An arginine reaches out from a loop at one end of the binding site, right beside an exposed strand of the target, a WxcM-like protein from Arcicella. Next to that strand lies a sheet surface lined with valine, leucine, isoleucine and phenylalanine. The binder is a 64-residue miniprotein. Every structure and outcome here is computed, and no measured affinity backs any of them.

Target sequence: MAKLIILPQFIDERGELTVVENLFPHNYKSVCFIKNADGFVRERESKKKSHQALICINGSVDVSVKLNGKIQTYTLSSSNQCLLLKPEEWNILDNFKNNAILLVASNENYAIGDL

Starting binder sequence: MAIPIDDDFLVAFVPKDLSPEEKRRAAEEALEEARRRGLRGPIIFFLVANAEDARRLMEELRRQ

Computed backbone of the complex, before any changes:
């Protein structure tokens, strides 16, 4: 089942720094972005063997996750929120708002069609 | 080393086996780089397996 975690974040007059470490049992093989998806963007993905970590920067995005018939929806609205997706969890990205950028880190190399 | 994204935020990749002092220095360097570029968004600081992974991920991200 997907897990929402809060990442360590350090904030001062220079800015904010969010630390991403050891989120799943494998090394990161890819990091990519989904951006310019203003308004309503729906994506359906089938992830057969990959763990993914999703972090929303600027604005917000809704992520609906389904596994074994159970559906849960998460709203990512801060850069210290990270949604961990298990292998084979189906997910839909929806409701990108306020120029949201979704960072996707994975233990597998991505292909454009996989996002 | 760090990569600005969308002229707003910075992504840095740092080997996780560095000492705490080395990691702190890398974080300070990333903050200073963001300030120098005038970036107002957050810094996303990835602790990755090793220096080769850090370099590879940085190159892949630059192509995006």
């Amino acid at each position: 089942m997907a897990k929402l975690i809060i990442l360590p974040q350090f904030i001062d007059e220079r800015g904010e720094l969010t630390v991403v470490e050891n989120l799943f049992p494998h090394n990161y093989k890819s990091v990519c972005f989904i951006k310019n998806a203003d308004g309503f963007v729906r994506e359906r993905e089938s992830k057969k063997k990959s763990h993914q970590a999703l972090i929303c920067i600027n604005g917000s995005v809704d992520v609906s996750v389904k596994l074994n018939g159970k559906i849960q929806t998460y709203t990512l609205s801060s850069s210290n929120q990270c949604l961990l997706l298990k292998p084979e969890e189906w997910n839909i990205l929806d409701n990108f708002k306020n120029n949201a950028i979704l960072l996707v880190a994975s233990n597998e190399n991505y292909a454009i069609g996989d996002l | 080393m760090a990569i600005p994204i969308d002229d707003d935020f910075l992504v840095a990749f740092v080997p996780k086996d560095l000492s705490p002092e080395e990691k702190r220095r890398a974080a300070e360097e990333a903050l200073e780089e963001a300030r120098r570029r005038g970036l107002r968004g957050p810094i996303i600081f990835f602790l990755v397996a090793n220096a080769e992974d850090a370099r590879r991920l940085m190159e892949e991200l630059r192509r995006q």

The binder's third strand pairs with the exposed strand through backbone hydrogen bonds to the target's Glu16, Thr18 and Val20. Its first helix passes the arginine, Arg14, while its second helix and tail follow the target from Lys29 to Phe33. Each candidate carries substitutions in the binder and is compared with the best design so far.

What does Q64W do at the binder's tail, where Gln64 hydrogen-bonds to the backbone of the target's Val31 and Phe33 and rests on Cys32?

The candidate is predicted to bind worse. Trp64 lies against the target's Cys32 and Phe33, but the hydrogen bonds are gone. An indole ring is probably a poor exchange for an amide that can both donate to and accept from exposed backbone.

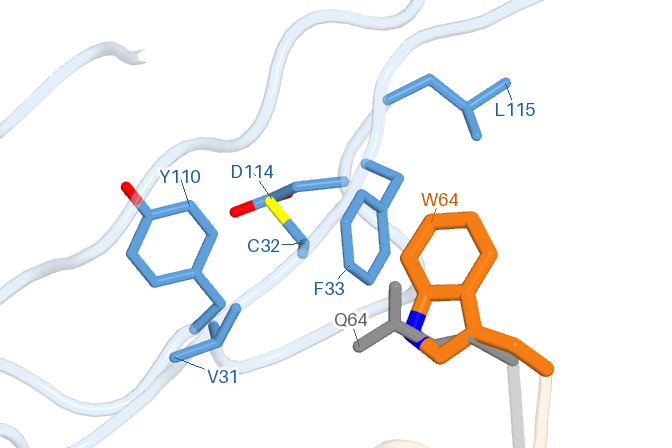
Q64W near the target's Val31, Cys32 and Phe33, with the old side chain gray, the new one orange and target residues blue. Dashes in these pictures mark polar contacts in a single prediction; the description keeps to bonds found in a majority of the models.

How does L47F fare with Q64V? Leu47, on the pairing strand, touches the target's Val19 and Glu21 and shares backbone bonding with Val20, while Gln64 makes the tail's hydrogen bonds.

Predicted binding is weaker, and the model cannot place this binder reliably. Valine has no side-chain group for hydrogen bonding, and phenylalanine may crowd the strand, but their effects cannot be separated.

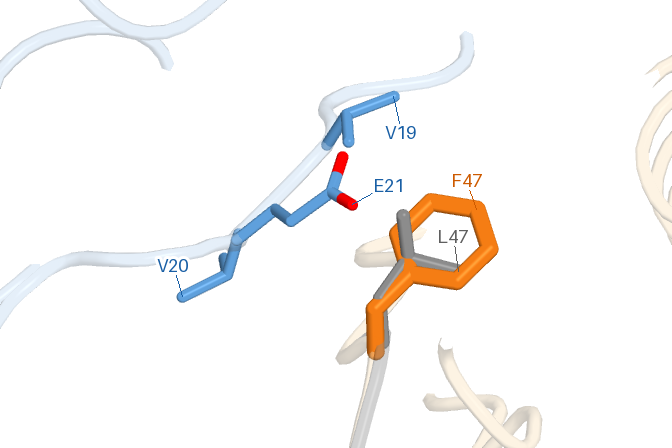
L47F beside the target's Val19, Val20 and Glu21.

What follows from F13V and L61A, given that Phe13 contacts the target's Val31 and Leu61 covers Val31 and Phe33?

This pair is predicted to bind far worse, with no dependable arrangement of the complex. Both substitutions remove bulk over the same nonpolar patch, which may leave a hollow at the interface or loosen the binder's own core.

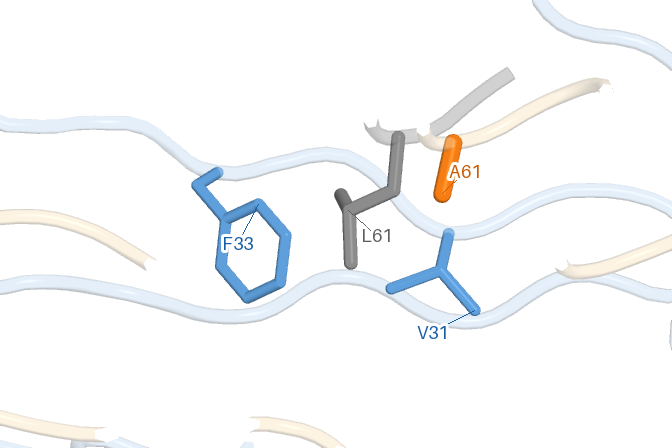
L61A facing the target's Val31 and Phe33.

How does the first helix take E28W, where Glu28 only grazes the target's Arg14?

Predicted binding weakens. Trp28 does lie against Arg14, but the binder's Asp8 loses its hydrogen bond to the target's Asn58, and Pro42 leaves the target's Ile57. Small gains elsewhere accompany these losses, so the contacts give no clear cause.

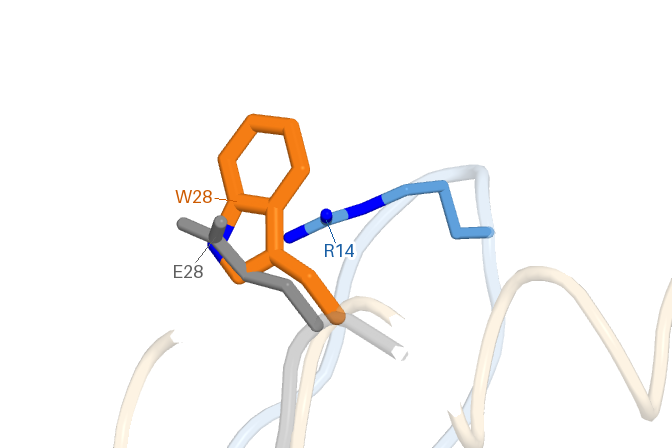
E28W next to the target's Arg14.

What about F45M, in the middle of the pairing strand? Phe45 sits on the target's Leu17, with its backbone bonded to Thr18 and Val20.

The candidate is predicted to bind better and becomes the best design so far. Met45 keeps the same partners. Elsewhere the binder's Leu31 reaches the target's Leu17, Arg35 meets Arg14 and Lys16 hydrogen-bonds to Asn27, although Asp8 lets go of Asn58. A slimmer, flexible side chain may let the first helix settle closer.

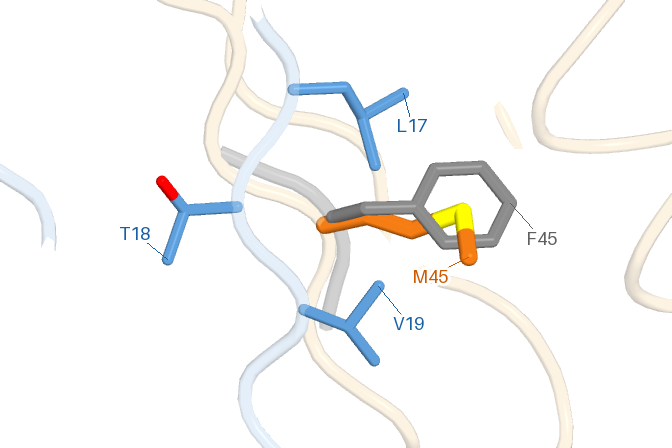
F45M with the target's Leu17, Thr18 and Val19.

With Met45 in place, what do D6S and I43M bring? Asp6, in a loop, now just brushes the target's Phe33, and Ile43 touches Leu17 while pairing with the backbone of Glu16 and Thr18.

Together they give weaker predicted binding. Ser6 hardly reaches the target's Ile101, and Met43 repeats the old contacts. The binder's Pro42 slips off the target's Ile57, despite some new packing elsewhere. Losing a beta-branched residue, a shape that favors strands, could matter, though neither substitution is tested alone.

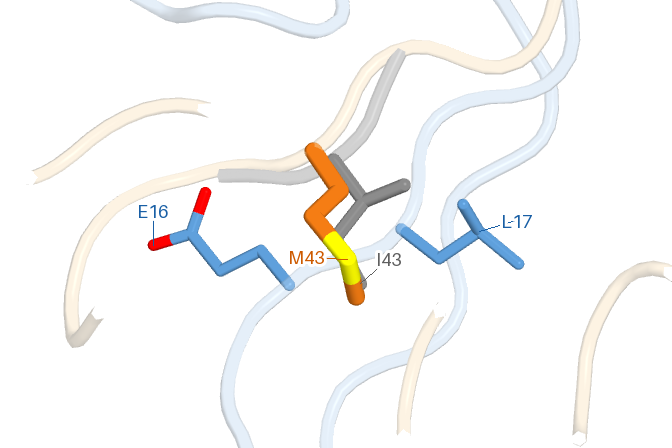
I43M alongside the target's Glu16 and Leu17.

Does E60S matter in the second helix, where Glu60 makes only glancing contact with the target's Lys29?

Predicted binding is about the same, and Glu60 stays. Ser60 finds no lasting partner on the target, suggesting that the glutamate contributes little despite the positive charge nearby.

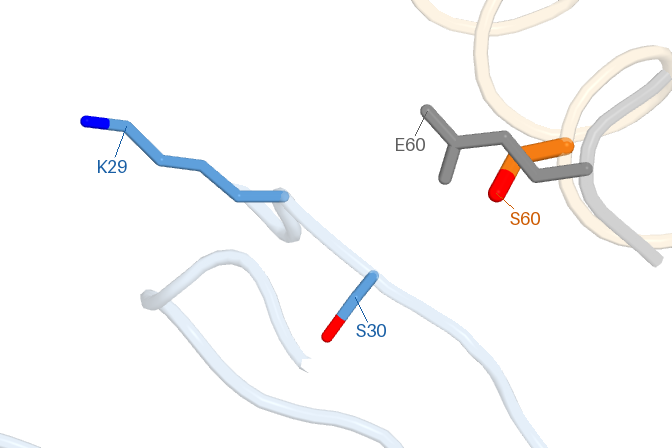
E60S near the target's Lys29 and Ser30.

What happens with F46K and L57I? Phe46 sits among the target's Val20, Tyr28, Val31, Leu103 and Ala105, and Leu57 rests on Ser30.

The candidate is predicted to bind far worse, and its position on the target becomes uncertain. Burying lysine's charge in the nonpolar pocket that holds the ring is the likeliest cause. Isoleucine also suits a helix less well than leucine and may share the blame.

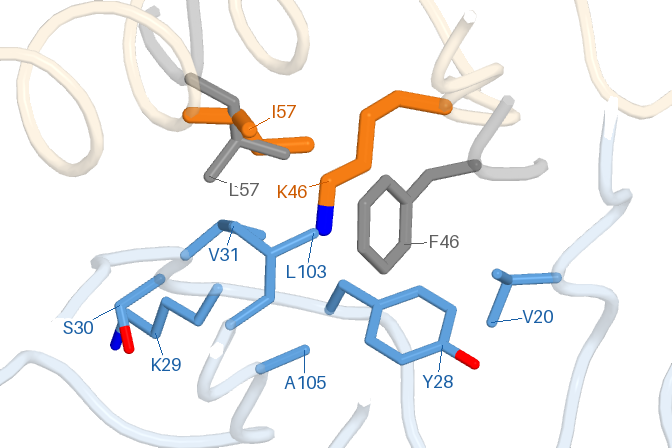
F46K and L57I, laid onto the earlier design's pose, with the target's Val20, Tyr28, Ser30, Val31, Leu103 and Ala105.

How does A27I change things, with Ala27 in the first helix scarcely reaching the target's Leu17?

Predicted binding is stronger, so Ile27 joins Met45 in the best design so far. The new side chain contacts the target's Phe10 and Leu17, while the binder's Ile44 gains the target's Ile55 and Leu61 gains Cys32. Isoleucine appears to cover nonpolar surface that alanine is too short to reach.

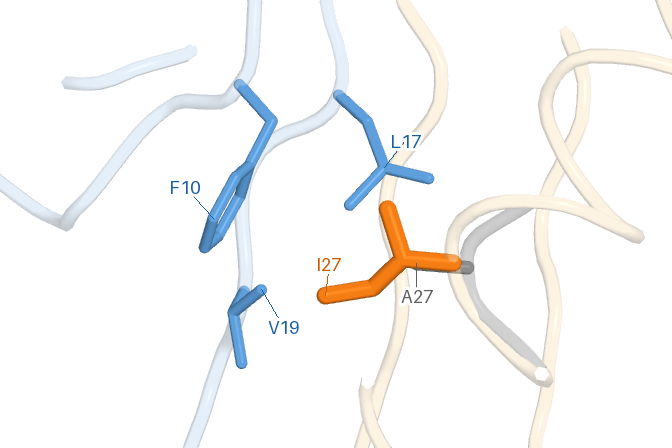
A27I with the target's Phe10, Leu17 and Val19.

What comes of E32R with I44G? Glu32 forms a salt bridge with the target's Arg14, and Ile44 lies on the target's Ile55, Ile57 and Leu103.

Predicted binding is far weaker, and no trustworthy complex emerges. Glycine strips away a buried side chain and makes the pairing strand more flexible, while arginine puts a positive charge near Arg14. Either could contribute.

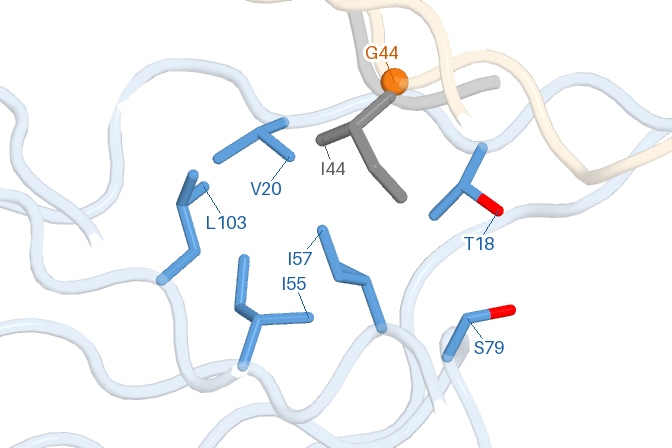
I44G near the target's Ile55, Ile57 and Leu103.

And F9N with L47A? Phe9, on the second strand, touches the target's Ile57, Asn58 and Ile101, while Leu47 still lies on Val19 and Glu21.

The two leave predicted binding essentially unchanged and are not kept. Asn9 stays on the target's Ile57 and hydrogen-bonds to Asn58. Ala47 loses Val19 but retains Glu21 and the backbone bond to Val20. Neither large side chain seems essential, although opposing effects could cancel.

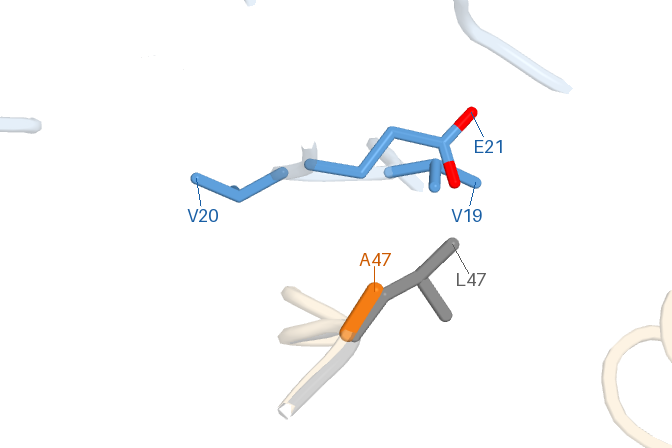
L47A next to the target's Val19, Val20 and Glu21.

What is the effect of L31F, where Leu31 in the first helix lies against the target's Arg14 and Leu17?

The candidate is predicted to bind about equally well, so Leu31 remains. The ring spreads over the target's Phe10 and the stretch from Arg14 to Leu17, but the binder's Glu28 and Glu32 lose their salt bridges to Arg14. The added packing may simply offset the lost charge pairing.

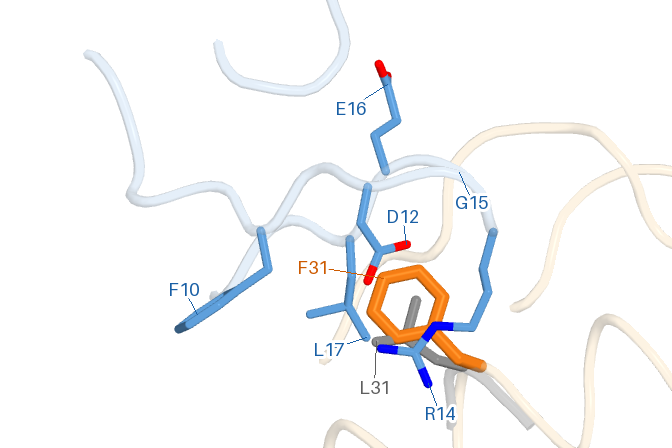
L31F with the target's Phe10, Arg14, Gly15, Glu16 and Leu17.

How do F9P and Q64E fare? Phe9 covers the target's Ile57, Asn58 and Ile101, and Gln64 bonds to the backbone of Val31 and Phe33 while touching Cys32 and Phe33.

This candidate is predicted to bind worse. Pro9 touches the target's Phe33, Ile57 and Ile101, and Glu64 keeps only Cys32. As with tryptophan, the tail's hydrogen bonds vanish, perhaps because a carboxylate cannot donate to a backbone carbonyl. Proline may also disturb the binder's second strand.

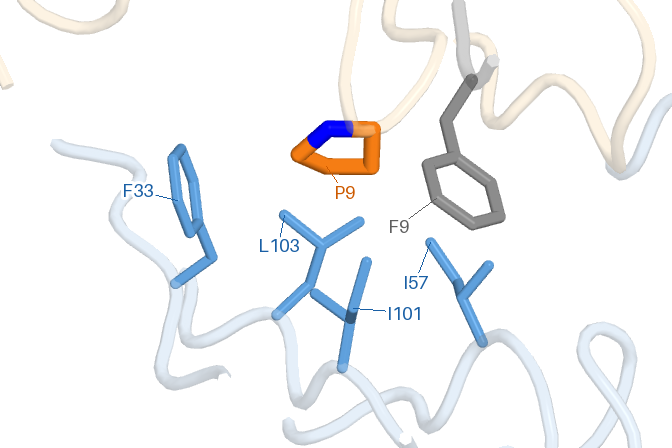
F9P, with the old binder laid onto the new pose, near the target's Phe33, Ile57, Ile101 and Leu103.

What do I43T and E60Q do together? Ile43 pairs with the target's Glu16 and Thr18 and touches Leu17, while Glu60 merely skims Lys29.

They are predicted to bind better, and both enter the best design so far. Thr43 preserves the old contacts and the beta-branched shape. Gln60 rests on the target's Ser30 and hydrogen-bonds to the backbone of Val31. The binder's Ile27 and Met45 also reach the target's Val19, though some contacts elsewhere lapse. The new hydrogen bond and closer packing are plausible reasons, but neither substitution can be credited alone.

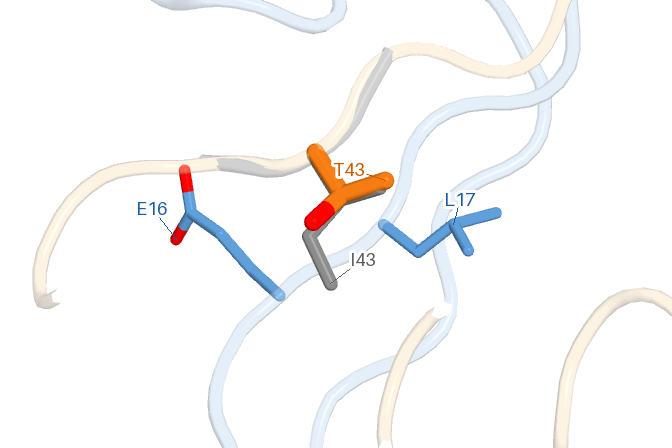
I43T beside the target's Glu16 and Leu17.

Where does E28Q lead, now that Glu28 forms a salt bridge with the target's Arg14 but also lies near the like charge of Asp12?

Predicted binding holds level, and Glu28 is retained. Gln28 hydrogen-bonds to Arg14, so giving up an attraction and a repulsion together may come out even.

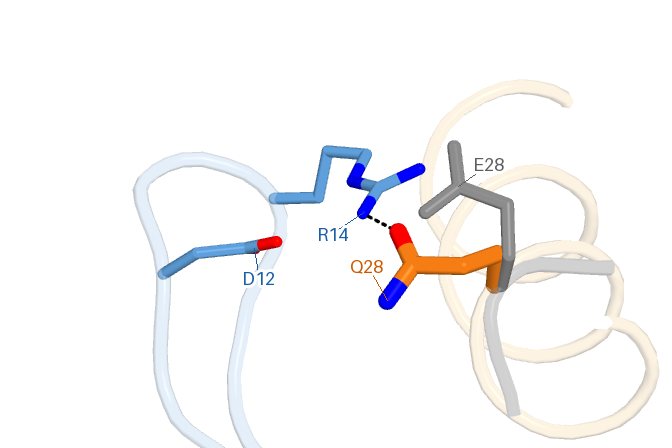
E28Q near the target's Asp12 and Arg14.

What of A49E and Q60H? Ala49, in a loop, touches the target's Asn27, and Gln60 contacts Ser30 and the backbone of Val31.

There is no clear change in predicted binding, and the pair is set aside. Glu49 still touches Asn27, while His60 hydrogen-bonds to the backbone of the target's Tyr110 instead. One backbone partner may be able to stand in for another here.

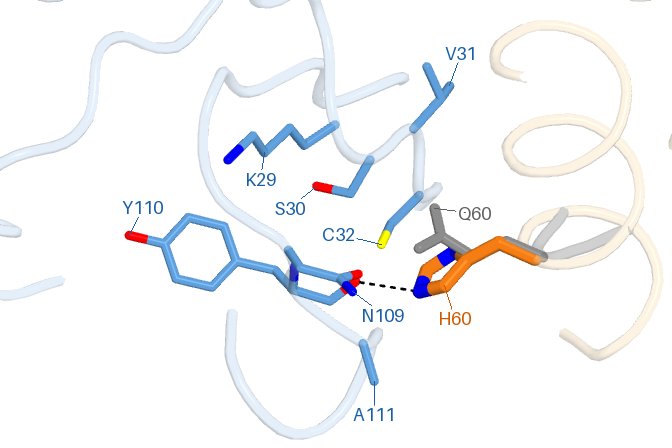
Q60H with the target's Ser30, Val31 and Tyr110.

How does the pairing strand respond to I44R, with Ile44 resting on the target's Ile57 and Leu103?

Predicted binding is far weaker, and the model finds no convincing placement. This single substitution puts a long, charged side chain into a nonpolar space. Together with the glycine candidate, it suggests that the position needs a hydrophobic side chain that fills the space.

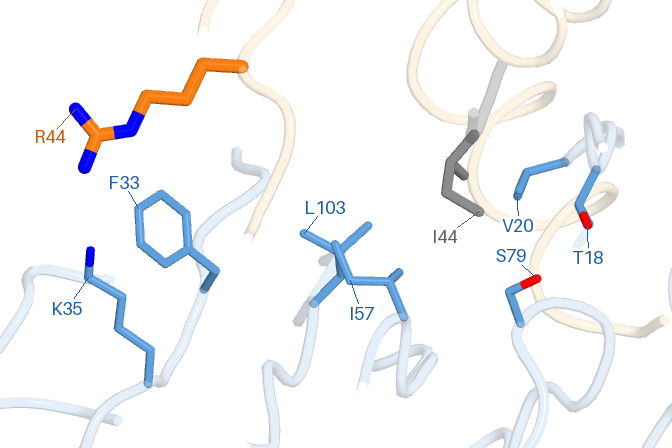
I44R, laid onto the earlier design's pose, near the target's Phe33, Ile57 and Leu103.

What does I27V do, where Ile27 touches the target's Phe10, Leu17 and Val19?

The candidate is predicted to bind much as before, and Ile27 stays. Val27 loses Val19 but keeps Phe10 and Leu17, so covering those two probably supplies most of the advantage over alanine.

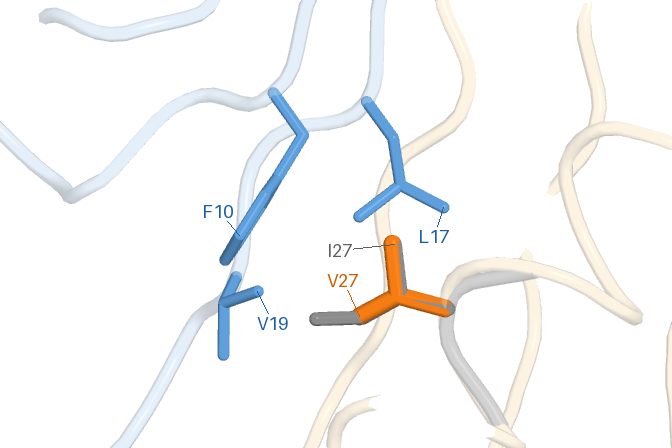
I27V with the target's Phe10, Leu17 and Val19.

Which design comes out best overall?

It is the one carrying A27I, I43T, F45M and E60Q. It is predicted to bind far better than the starting design, and its interface is modelled with confidence.

Final binder sequence: MAIPIDDDFLVAFVPKDLSPEEKRRAIEEALEEARRRGLRGPTIMFLVANAEDARRLMEQLRRQ

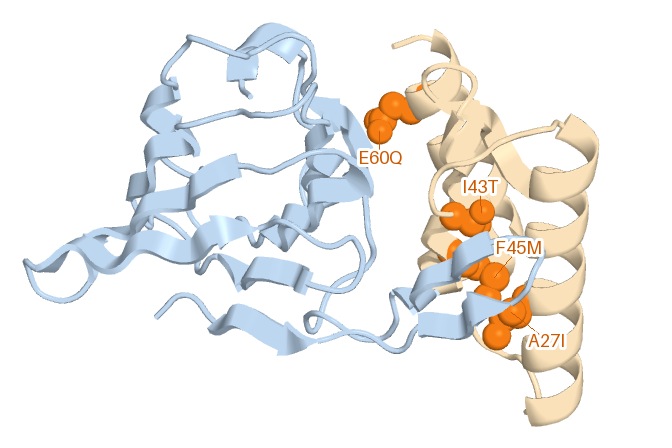
The whole final complex, with the target pale blue, the binder pale orange and side chains that differ from the start as orange spheres.

So what does this target want from a binder?

The predictions favor a strand, binder positions 43 to 47, paired with the backbone of the target's Glu16, Thr18 and Val20. One face of it needs hydrophobic anchors: Ile44 on the target's Ile57 and Leu103, and Phe46 in the pocket around Val20, Tyr28 and Val31. On the other face, methionine is preferred to phenylalanine at 45, and threonine fits at 43. Nearby, binder position 27 calls for isoleucine or valine against the target's Phe10 and Leu17.

Along the target's Val31 to Phe33, the predictions favor keeping the bulk of the binder's Phe13 and Leu61, tested only as a pair, and placing side chains that can hydrogen-bond to backbone, such as Gln64 and Gln60. The target's Arg14 accepts either glutamate or glutamine at binder position 28, and the packing at 31 can come from leucine or phenylalanine.

The predictions argue against tryptophan at 28 or 64 and arginine at 44. Judging from paired substitutions, they also discourage glycine at 44, a charge at 46 and shrinking 13 and 61 together.